# A nanobody against a type 1 glutamine amidotransferase from Weizmannia acidilactici

Target: MNIETEIGWFPVRFTEESLHHPYFKTFQASPDVLHWHGDTFTIPDGAVVLASSEACKNQAFLYGTNIVAFQFHPEVTEKIFQNFLIHAKEDLQLTGTYIQNEETMHAKMPDLSEIRRQFTAFLNAFSLSR

Starting nanobody, numbered sequentially along the chain: QVQLVESGGGLVQAGGSLKVSCAASGRTENLYIMAWFRQAPGKEREFVSGIYRNGSPHYADSVKGRFTISRDNTKNTVSLQMDSLKPEDTAVYYCAAAAGFPALPGGIILIDYWGQGTQVTVSS

Folding the sequences together gives this model.
């Protein structure tokens, strides 16, 4: 159970193990990523936890070789971000330590091409090299 | 759940051409990569070709210039046009895909899926 809601651009910290993992070494160690969640997923027995943030200890896991979960959105594009603003508009009324308002989210948006490059490299490792 | 079904395999003479296709069904929200692998008898499964959702293709060196991968995101299909076929191209060809799903309560889950394979036989 996650104790903090995360909405906006915050860093995640990949573990030392993940930085040497063929799939996850494609990410920088602490990328700024889009968060939009108020709870967290249950970690299956036997899964390896690969990333955390200040607000959420369970930011990523790998189960076996073929299932990966992220508690953030590495797939984000400008269009996907705009869709969050439109379709999750009621969440913009929330406040909290790890909740950015809309103005802050626009101001702190990272270079999405860099996030996309890292996610694409991850997808290569995850799917094409198996 | 995503299901991948290959079609179009068969017997062809060396120097000939063949097209294999793969259709994805089920929860196909985001098929980030669709790919072809192959496995010849007594050998390990090897990467042949892959294609991102944006259309960017990748090829193993052994097939560059002879094979062309294409993808229809509306129908969630991938095809592999195989020209100038050689006996060493004989294998079971497998479709694979990396699929993304919403993770509750937020985020994304990525799963690799595989098809059952289609036989391609290239005779001398």
């Amino acid at each position: 159970m996650n104790i903090e809601t995360e909405i906006g651009w915050f860093p995640v910290r990949f573990t030392e193990e993940s930085l040497h993992h063929p799939y996850f070494k494609t990410f920088q160690a602490s990328p700024d990523v889009l968060h939009w969640h108020g709870d967290t997923f249950t970690i299956p027995d036997g899964a390896v936890v690969l990333a955390s943030s200040e607000a959420c200890k369970n930011q990523a896991f790998l189960y076996g070789t073929n299932i990966v979960a992220f508690q953030f959105h590495p797939e984000v594009t400008e269009k996907i971000f705009q869709n969050f603003l439109i379709h999750a508009k009621e969440d913009l009324q929330l406040t909290g330590t790890y909740i950015q308002n809309e103005e802050t989210m626009h101001a702190k948006m990272p270079d999405l091409s860099e996030i996309r490059r890292q996610f694409t490299a991850f997808l290569n490792a995850f799917s094409l090299s198996r | 759940q995503v299901q991948l079904v290959e079609s179009g395999g068969g017997l062809v003479q060396a120097g000939g051409s063949l097209k294999v296709s793969c259709a994805a069904s089920g929860r196909t929200e985001n098929l980030y990569i669709m790919a072809w692998f192959r496995q010849a008898p007594g050998k390990e499964r090897e990467f042949v070709s892959g294609i991102y959702r944006n259309g960017s293709p990748h090829y193993a060196d052994s097939v560059k210039g002879r094979f062309t991968i294409s993808r229809d995101n509306t129908k969630n299909t991938v095809s592999l046009q195989m020209d100038s076929l050689k006996p060493e191209d004989t294998a079971v060809y497998y479709c694979a895909a990396a699929a993304g799903f919403p993770a509750l309560p937020g985020g994304i889950i990525l799963i690799d899926y595989w098809g059952q394979g289609t036989q391609v036989t290239v005779s001398s």

All structures and effects on binding are computed, so they are plausible estimates rather than measurements.

## Design 1: A98I

Ala98, in the binder's CDR3, rests against Phe126 of a target helix. The predicted consequence of A98I is stronger binding. Isoleucine keeps that contact and also reaches target Ser127, probably filling space that a methyl group leaves empty. This becomes the parent sequence, on which further changes are made.

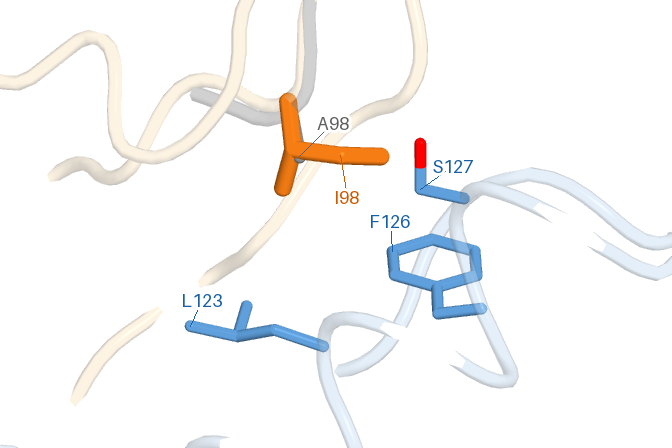
A98I beside target Leu123, Phe126 and Ser127, with the old side chain gray, the new one orange and the target's residues blue. Each close-up shows one of several predicted models, with close polar atoms joined by dashes; only those that persist from model to model count as bonds in the text.

## Design 2: I109L+L110G

In CDR3, Ile109 grazes the target strand at Ile67 to Ala69. Leu110 forms a backbone hydrogen bond with target Val68 and nestles among Phe70, Phe119, Phe122 and Leu123. With I109L+L110G introduced, predicted affinity falls sharply, and no reliable bound structure emerges. Removing leucine from its hydrophobic pocket is the likelier cause, though the changes are not separated.

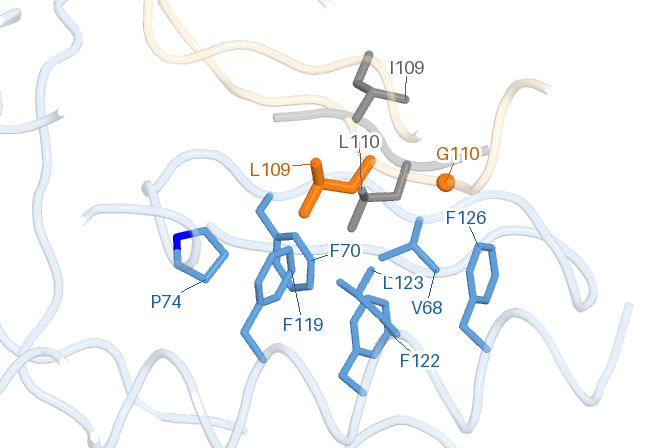
L110G and I109L with target Val68, Phe70, Phe119 and Phe122.

## Design 3: I98W+P105W+I109V

Ile98 contacts target Phe126 and Ser127, Pro105 lies on the target loop of Asp39, Thr40 and Phe41, and Ile109 skims the strand. I98W+P105W+I109V is expected to lower affinity greatly. The binder cannot be placed with confidence, perhaps because one or both tryptophans are too bulky.

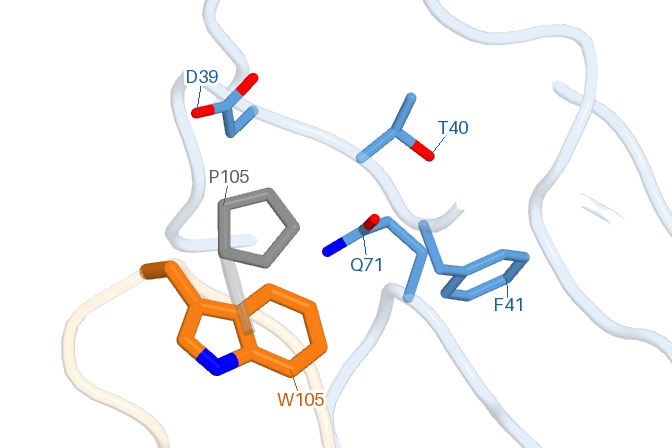
P105W with target Asp39, Thr40, Phe41 and Gln71.

## Design 4: Y32R+I108T

Tyr32 in CDR1 leans on target Phe119 and Leu123. Ile108 pairs its backbone with target Phe70 and lies against that residue, Pro74 and Glu75. Set against the parent sequence, Y32R+I108T is far inferior in predicted binding. The complex is too uncertain to read, but both changes put polar groups on largely nonpolar surfaces.

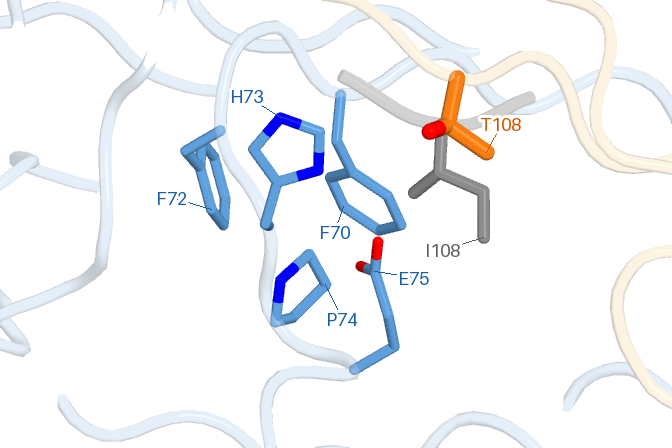
I108T with target Phe70, Pro74 and Glu75.

## Design 5: I111S

Ile111 in CDR3 sits against target Ile67. Edited by I111S, the binder is predicted to bind less strongly. Serine hydrogen-bonds to the backbone of target Asn66, but binder Asp112 loses its backbone pairing there, and Leu110 loses target Phe122. In this setting, the new polar contacts apparently do not repay the looser fit.

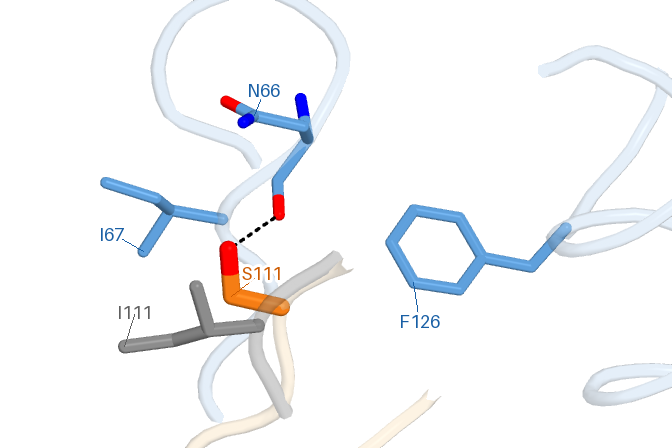
I111S with target Asn66, Ile67 and Phe126.

## Design 6: Y52N+L110G

Tyr52 in CDR2 covers target Thr120 and hydrogen-bonds to Asn124, while Leu110 occupies its pocket. The computed consequence of Y52N+L110G is much weaker binding, with no dependable placement of the binder. Glycine at 110 again accompanies a collapse, although losing the tyrosine ring may contribute.

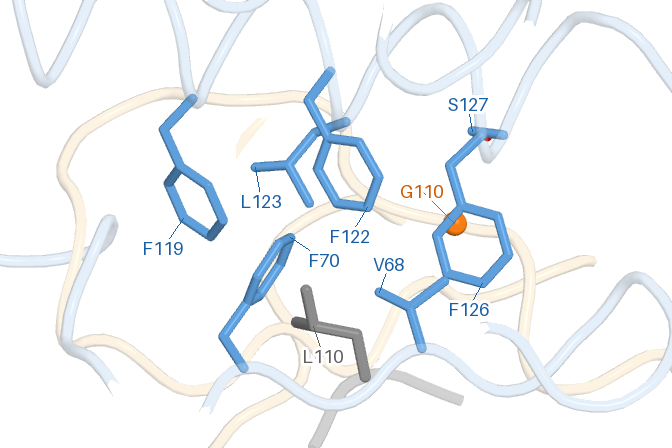
L110G, laid onto the earlier design's pose, with target Phe70, Phe119 and Phe122.

## Design 7: N54D+P105S

Asn54 in CDR2 has no lasting target contact, and Pro105 rests on target Asp39 to Phe41. With N54D+P105S introduced, predicted affinity rises. Ser105 stays against Asp39 and Thr40 and hydrogen-bonds to target Gln71 through both backbone and side chain. Proline has neither an amide hydrogen nor a hydroxyl, which may explain the gain. Asp54 makes no steady contact, but its share is unknown. Both changes are carried forward.

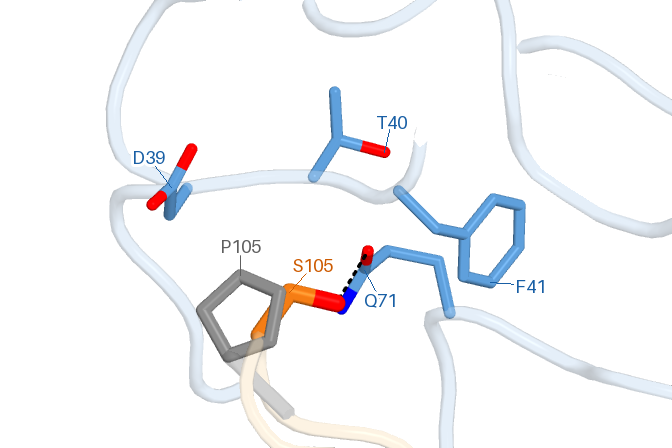
P105S with target Asp39, Thr40, Phe41 and Gln71.

## Design 8: I33Y+I98V+D112N

Ile33 in CDR1 touches target Leu123, and Ile98 touches Phe126 and Ser127. Asp112 pairs with the backbone of target Asn66, contacts Phe126 and forms a salt bridge with Arg130. I33Y+I98V+D112N is expected to raise affinity.

Tyr33 keeps Leu123 and adds a hydrogen bond to target Asn124, while Val98 settles against Leu123 and Phe126. Asn112 exchanges the salt bridge for a hydrogen bond to the Phe126 backbone, which its amide can donate and a carboxylate cannot. The helix seems better matched overall, and all three changes join the parent sequence.

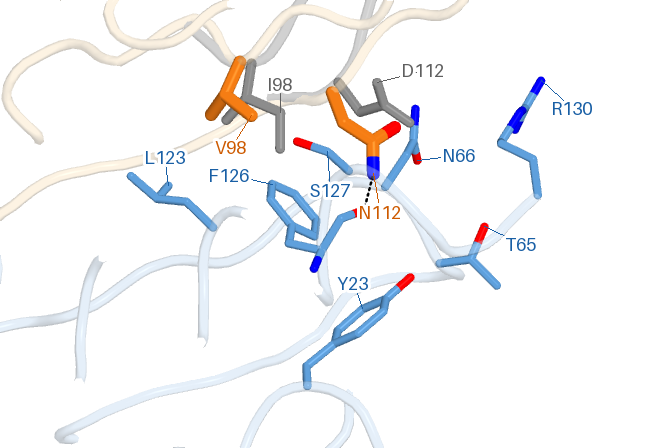
D112N and I98V with target Asn66, Leu123, Phe126 and Arg130.

## Design 9: G106A+N112S

The backbone of Gly106 hydrogen-bonds to target Gln71, and Asn112 links target Asn66 with Phe126. Compared with the parent sequence, G106A+N112S is far inferior in modelled binding. Ala106 loses its bond, Ser105 loses hydrogen bonds to target Phe41 and Gln71, and Ser112 no longer bonds to the Phe126 backbone. The added methyl may distort the loop, and serine may be too short.

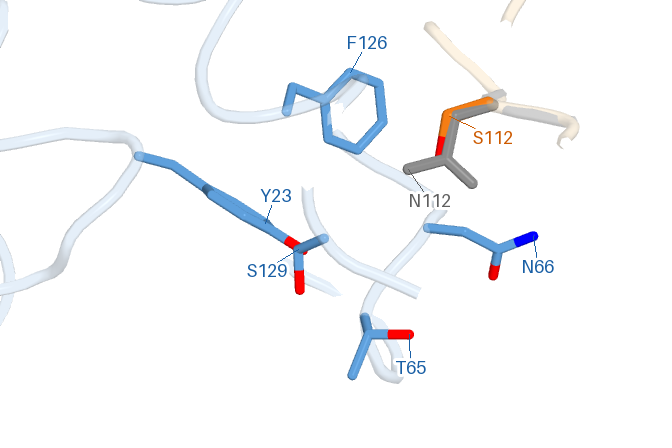
N112S with target Asn66 and Phe126.

## Design 10: Y33N+I108L

Tyr33 engages target Leu123 and Asn124, while Ile108 fits against Phe70, Pro74 and Glu75. Given Y33N+I108L, the binder is predicted to bind much less strongly. Asn33 bonds to the Leu123 backbone but misses Asn124. Leu108 retains the backbone pairing, yet its side chain trades target Phe70 for Phe119. Either altered fit could be responsible.

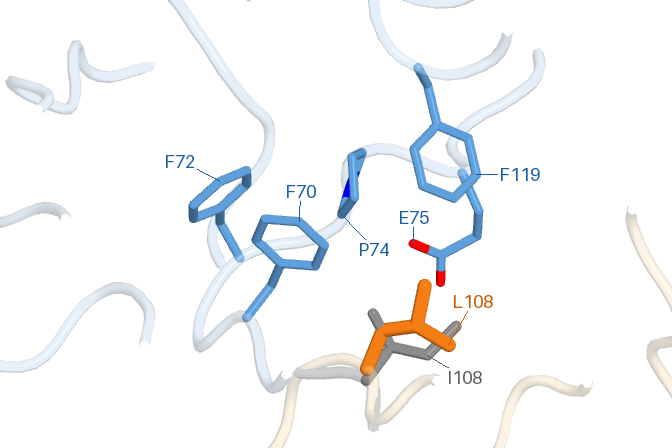
I108L with target Phe70, Pro74, Glu75 and Phe119.

## Design 11: Y32L+I111S

Tyr32 contacts target Phe119 and Leu123 and hydrogen-bonds to Arg116, and Ile111 rests on target Ile67. The predicted consequence of Y32L+I111S is stronger binding. Leu32 keeps only Phe119, Ser111 scarcely meets the target, and a salt bridge from binder Asp54 to Arg116 disappears.

Tyr33 now packs against target Asn124, perhaps helped by its smaller neighbor, but the contacts explain the gain poorly. I111S alone was unfavorable earlier, so either Y32L outweighs it or its effect depends on context. Both changes are kept.

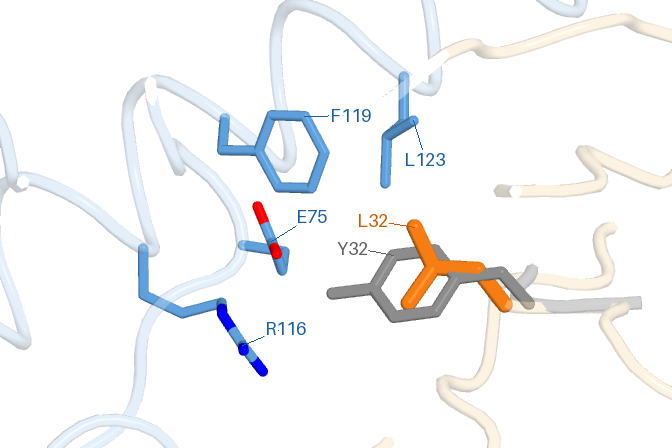
Y32L with target Arg116, Phe119 and Leu123.

## Design 12: A96N+I108L

Ala96, at the base of CDR3, brushes target Ser127, and Ile108 lies on Phe70, Pro74 and Glu75. With A96N+I108L introduced, computed affinity falls. Asn96 hydrogen-bonds to Ser127, but the Leu108 side chain retains only Pro74, and binder Ser105 and Gly106 each lose a hydrogen bond. Leucine again leaves Phe70, suggesting that isoleucine's branching fits better.

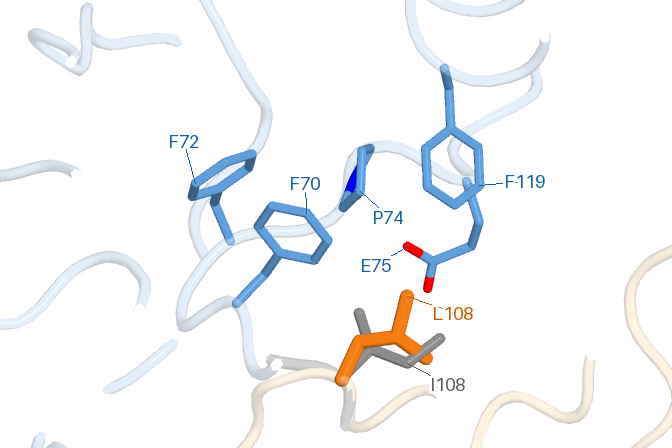
I108L with target Phe70, Pro74 and Glu75.

## Design 13: I109F+S111R

Ile109 and Ser111 make only glancing contact along the target strand. I109F+S111R is expected to leave affinity essentially intact. Phe109 reaches target Phe61 and Ala69, and Arg111 lies on Ile67, but Ser105 loses target Phe41 and Ile108 loses Pro74. Gains and losses may cancel, and the parent sequence stays.

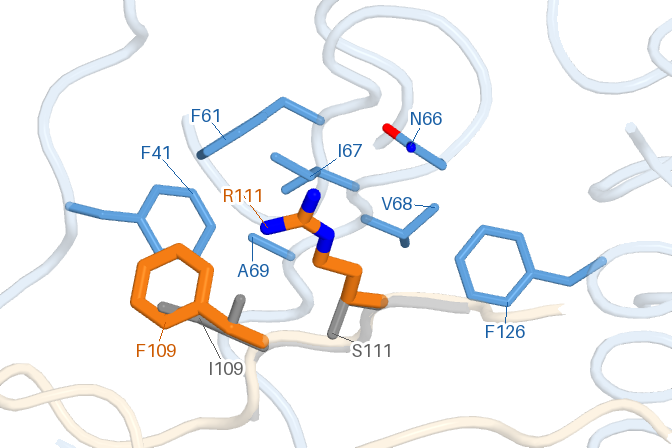
I109F and S111R with target Phe61, Ile67 and Ala69.

## Design 14: L32F+I108R+L110E

Leu32 touches target Phe119, while Ile108 and Leu110 pair with the target strand and flank Phe70. Set against the parent sequence, L32F+I108R+L110E is far inferior in predicted binding. Phe32 adds target Leu123, but the binder shifts, and Arg108 and Glu110 lose the pairing and nearly all contact. The cost of burying charges on a hydrophobic surface is the probable reason.

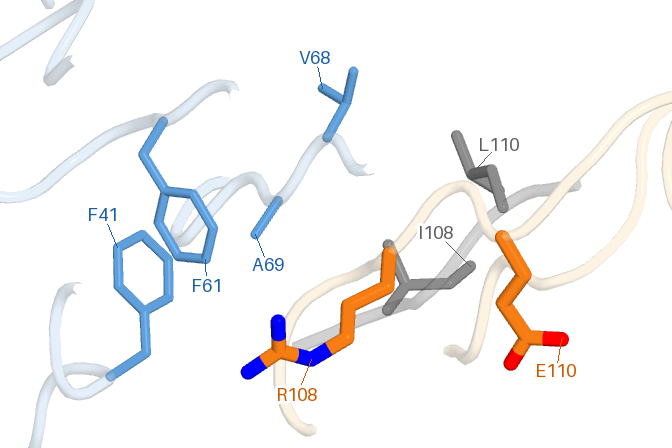
L110E and I108R with target Phe61, Val68 and Ala69, the old binder laid onto the new pose.

## Design 15: Y33I

Tyr33 lies on target Leu123 and Asn124 and hydrogen-bonds to the latter. If Y33I restores the starting residue, the binder is predicted to bind much less strongly. Isoleucine keeps only Leu123, and the binder's framework residues Phe37 and Phe47 also lose Asn124. This single change isolates the value of tyrosine, whose reach and hydroxyl probably help seat the binder on the helix.

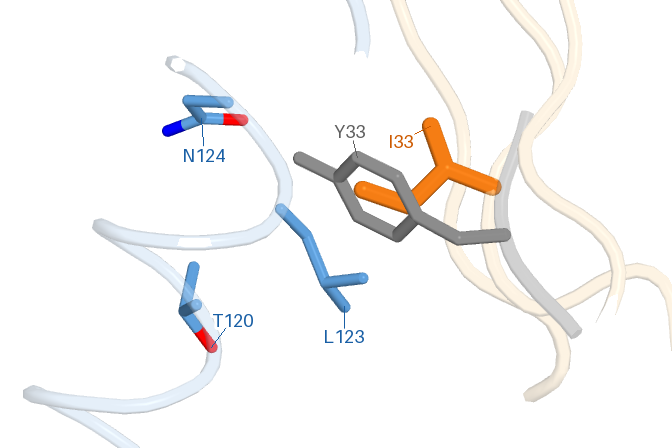
Y33I with target Thr120, Leu123 and Asn124.

## Design 16: D54W+N112G

Asp54 just grazes target Arg116, while Asn112 bonds to the backbones of target Asn66 and Phe126. The modelled consequence of D54W+N112G is much weaker binding. Trp54 finds target Thr77 and Arg116, but Gly112 loses both bonds. A flexible glycine may release this end of CDR3, though tryptophan could also be at fault.

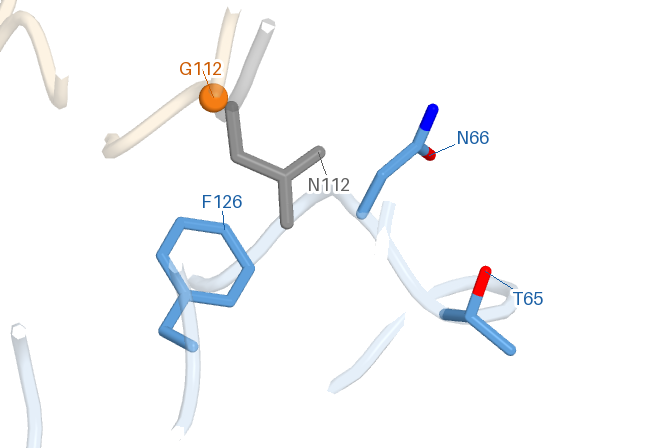
N112G with target Thr65, Asn66 and Phe126.

## Design 17: Y33V+S105P

Tyr33 holds target Leu123 and Asn124. Ser105 touches target Asp39 and Thr40 and hydrogen-bonds to Phe41 and Gln71. With Y33V+S105P introduced, predicted affinity drops steeply. Val33 touches only Leu123, and Pro105 rests on the loop without hydrogen bonds. Losing tyrosine may be enough to explain this, so proline's cost remains uncertain.

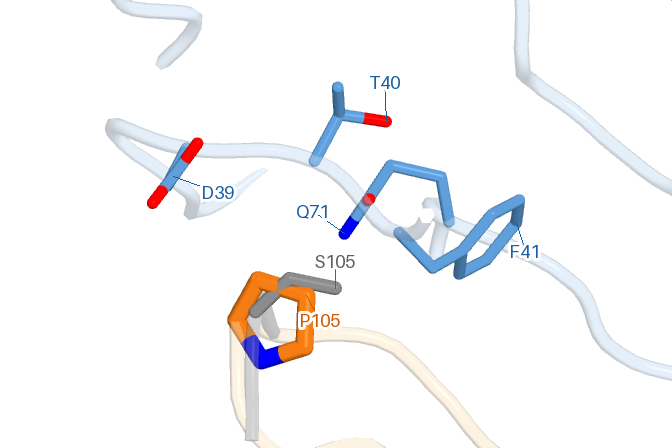
S105P with target Asp39, Thr40, Phe41 and Gln71.

## Design 18: L32D+Y33F

Leu32 rests on target Phe119, next to the contacts of Tyr33 with Leu123 and Asn124. L32D+Y33F is expected to lower affinity greatly. Asp32 finds no steady partner, and Phe33 keeps Leu123 but loses Asn124. This points to the tyrosine hydroxyl, although placing a charge near Phe119 may also hurt.

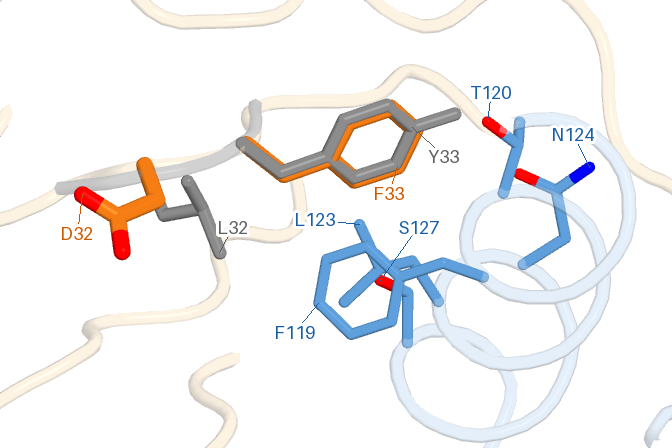
Y33F and L32D with target Phe119, Leu123 and Asn124.

## The final design

The best sequence is design 11, which carries Y32L+I33Y+N54D+A98V+P105S+I111S+D112N relative to the start. It is predicted to bind far better than the starting nanobody, with a confidently modelled interface.

Final sequence: QVQLVESGGGLVQAGGSLKVSCAASGRTENLLYMAWFRQAPGKEREFVSGIYRDGSPHYADSVKGRFTISRDNTKNTVSLQMDSLKPEDTAVYYCAAVAGFPALSGGIILSNYWGQGTQVTVSS

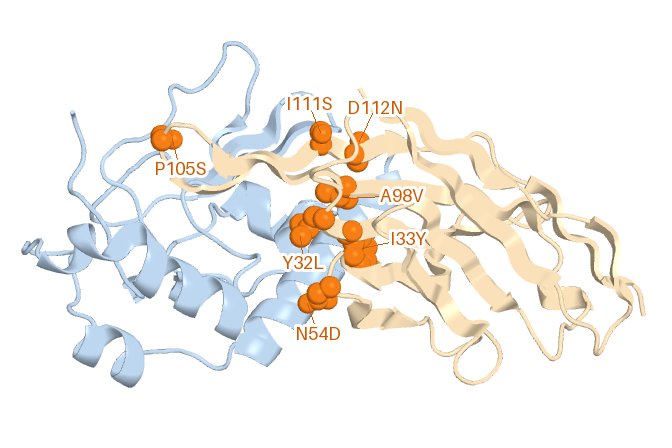
The final complex, with the target pale blue, the binder pale orange and side chains that differ from the start as orange spheres.

## What this target wants from a binder

The predictions favor a CDR3 whose backbone pairs with target Phe70, Val68 and Asn66 through binder positions 108, 110 and 112. Isoleucine suits 108, against target Phe70 and Pro74, and leucine suits 110, among Phe70, Phe119, Phe122 and Phe126. Asparagine at 112 ties the strand to the helix. Serine at 105, followed by glycines at 106 and 107, supplies hydrogen bonds to target Phe41, Gln71 and His73.

On the target helix, the clearest predicted preference is tyrosine at binder position 33, reaching Asn124. It is supported by Tyr52, the framework's Phe37, Phe47 and Trp114, and modest hydrophobic side chains at 32 and 98. Positions 109 and 111 appear more accommodating.

The predictions disfavor replacing Tyr33. On evidence from combined changes, they also disfavor charge at 32, 108 or 110, leucine or threonine at 108, shortening 110 or 112, adding a side chain at 106, and tryptophan at 98 or 105. New peripheral contacts, such as a salt bridge to target Arg116, do not appear to compensate for disturbing this core.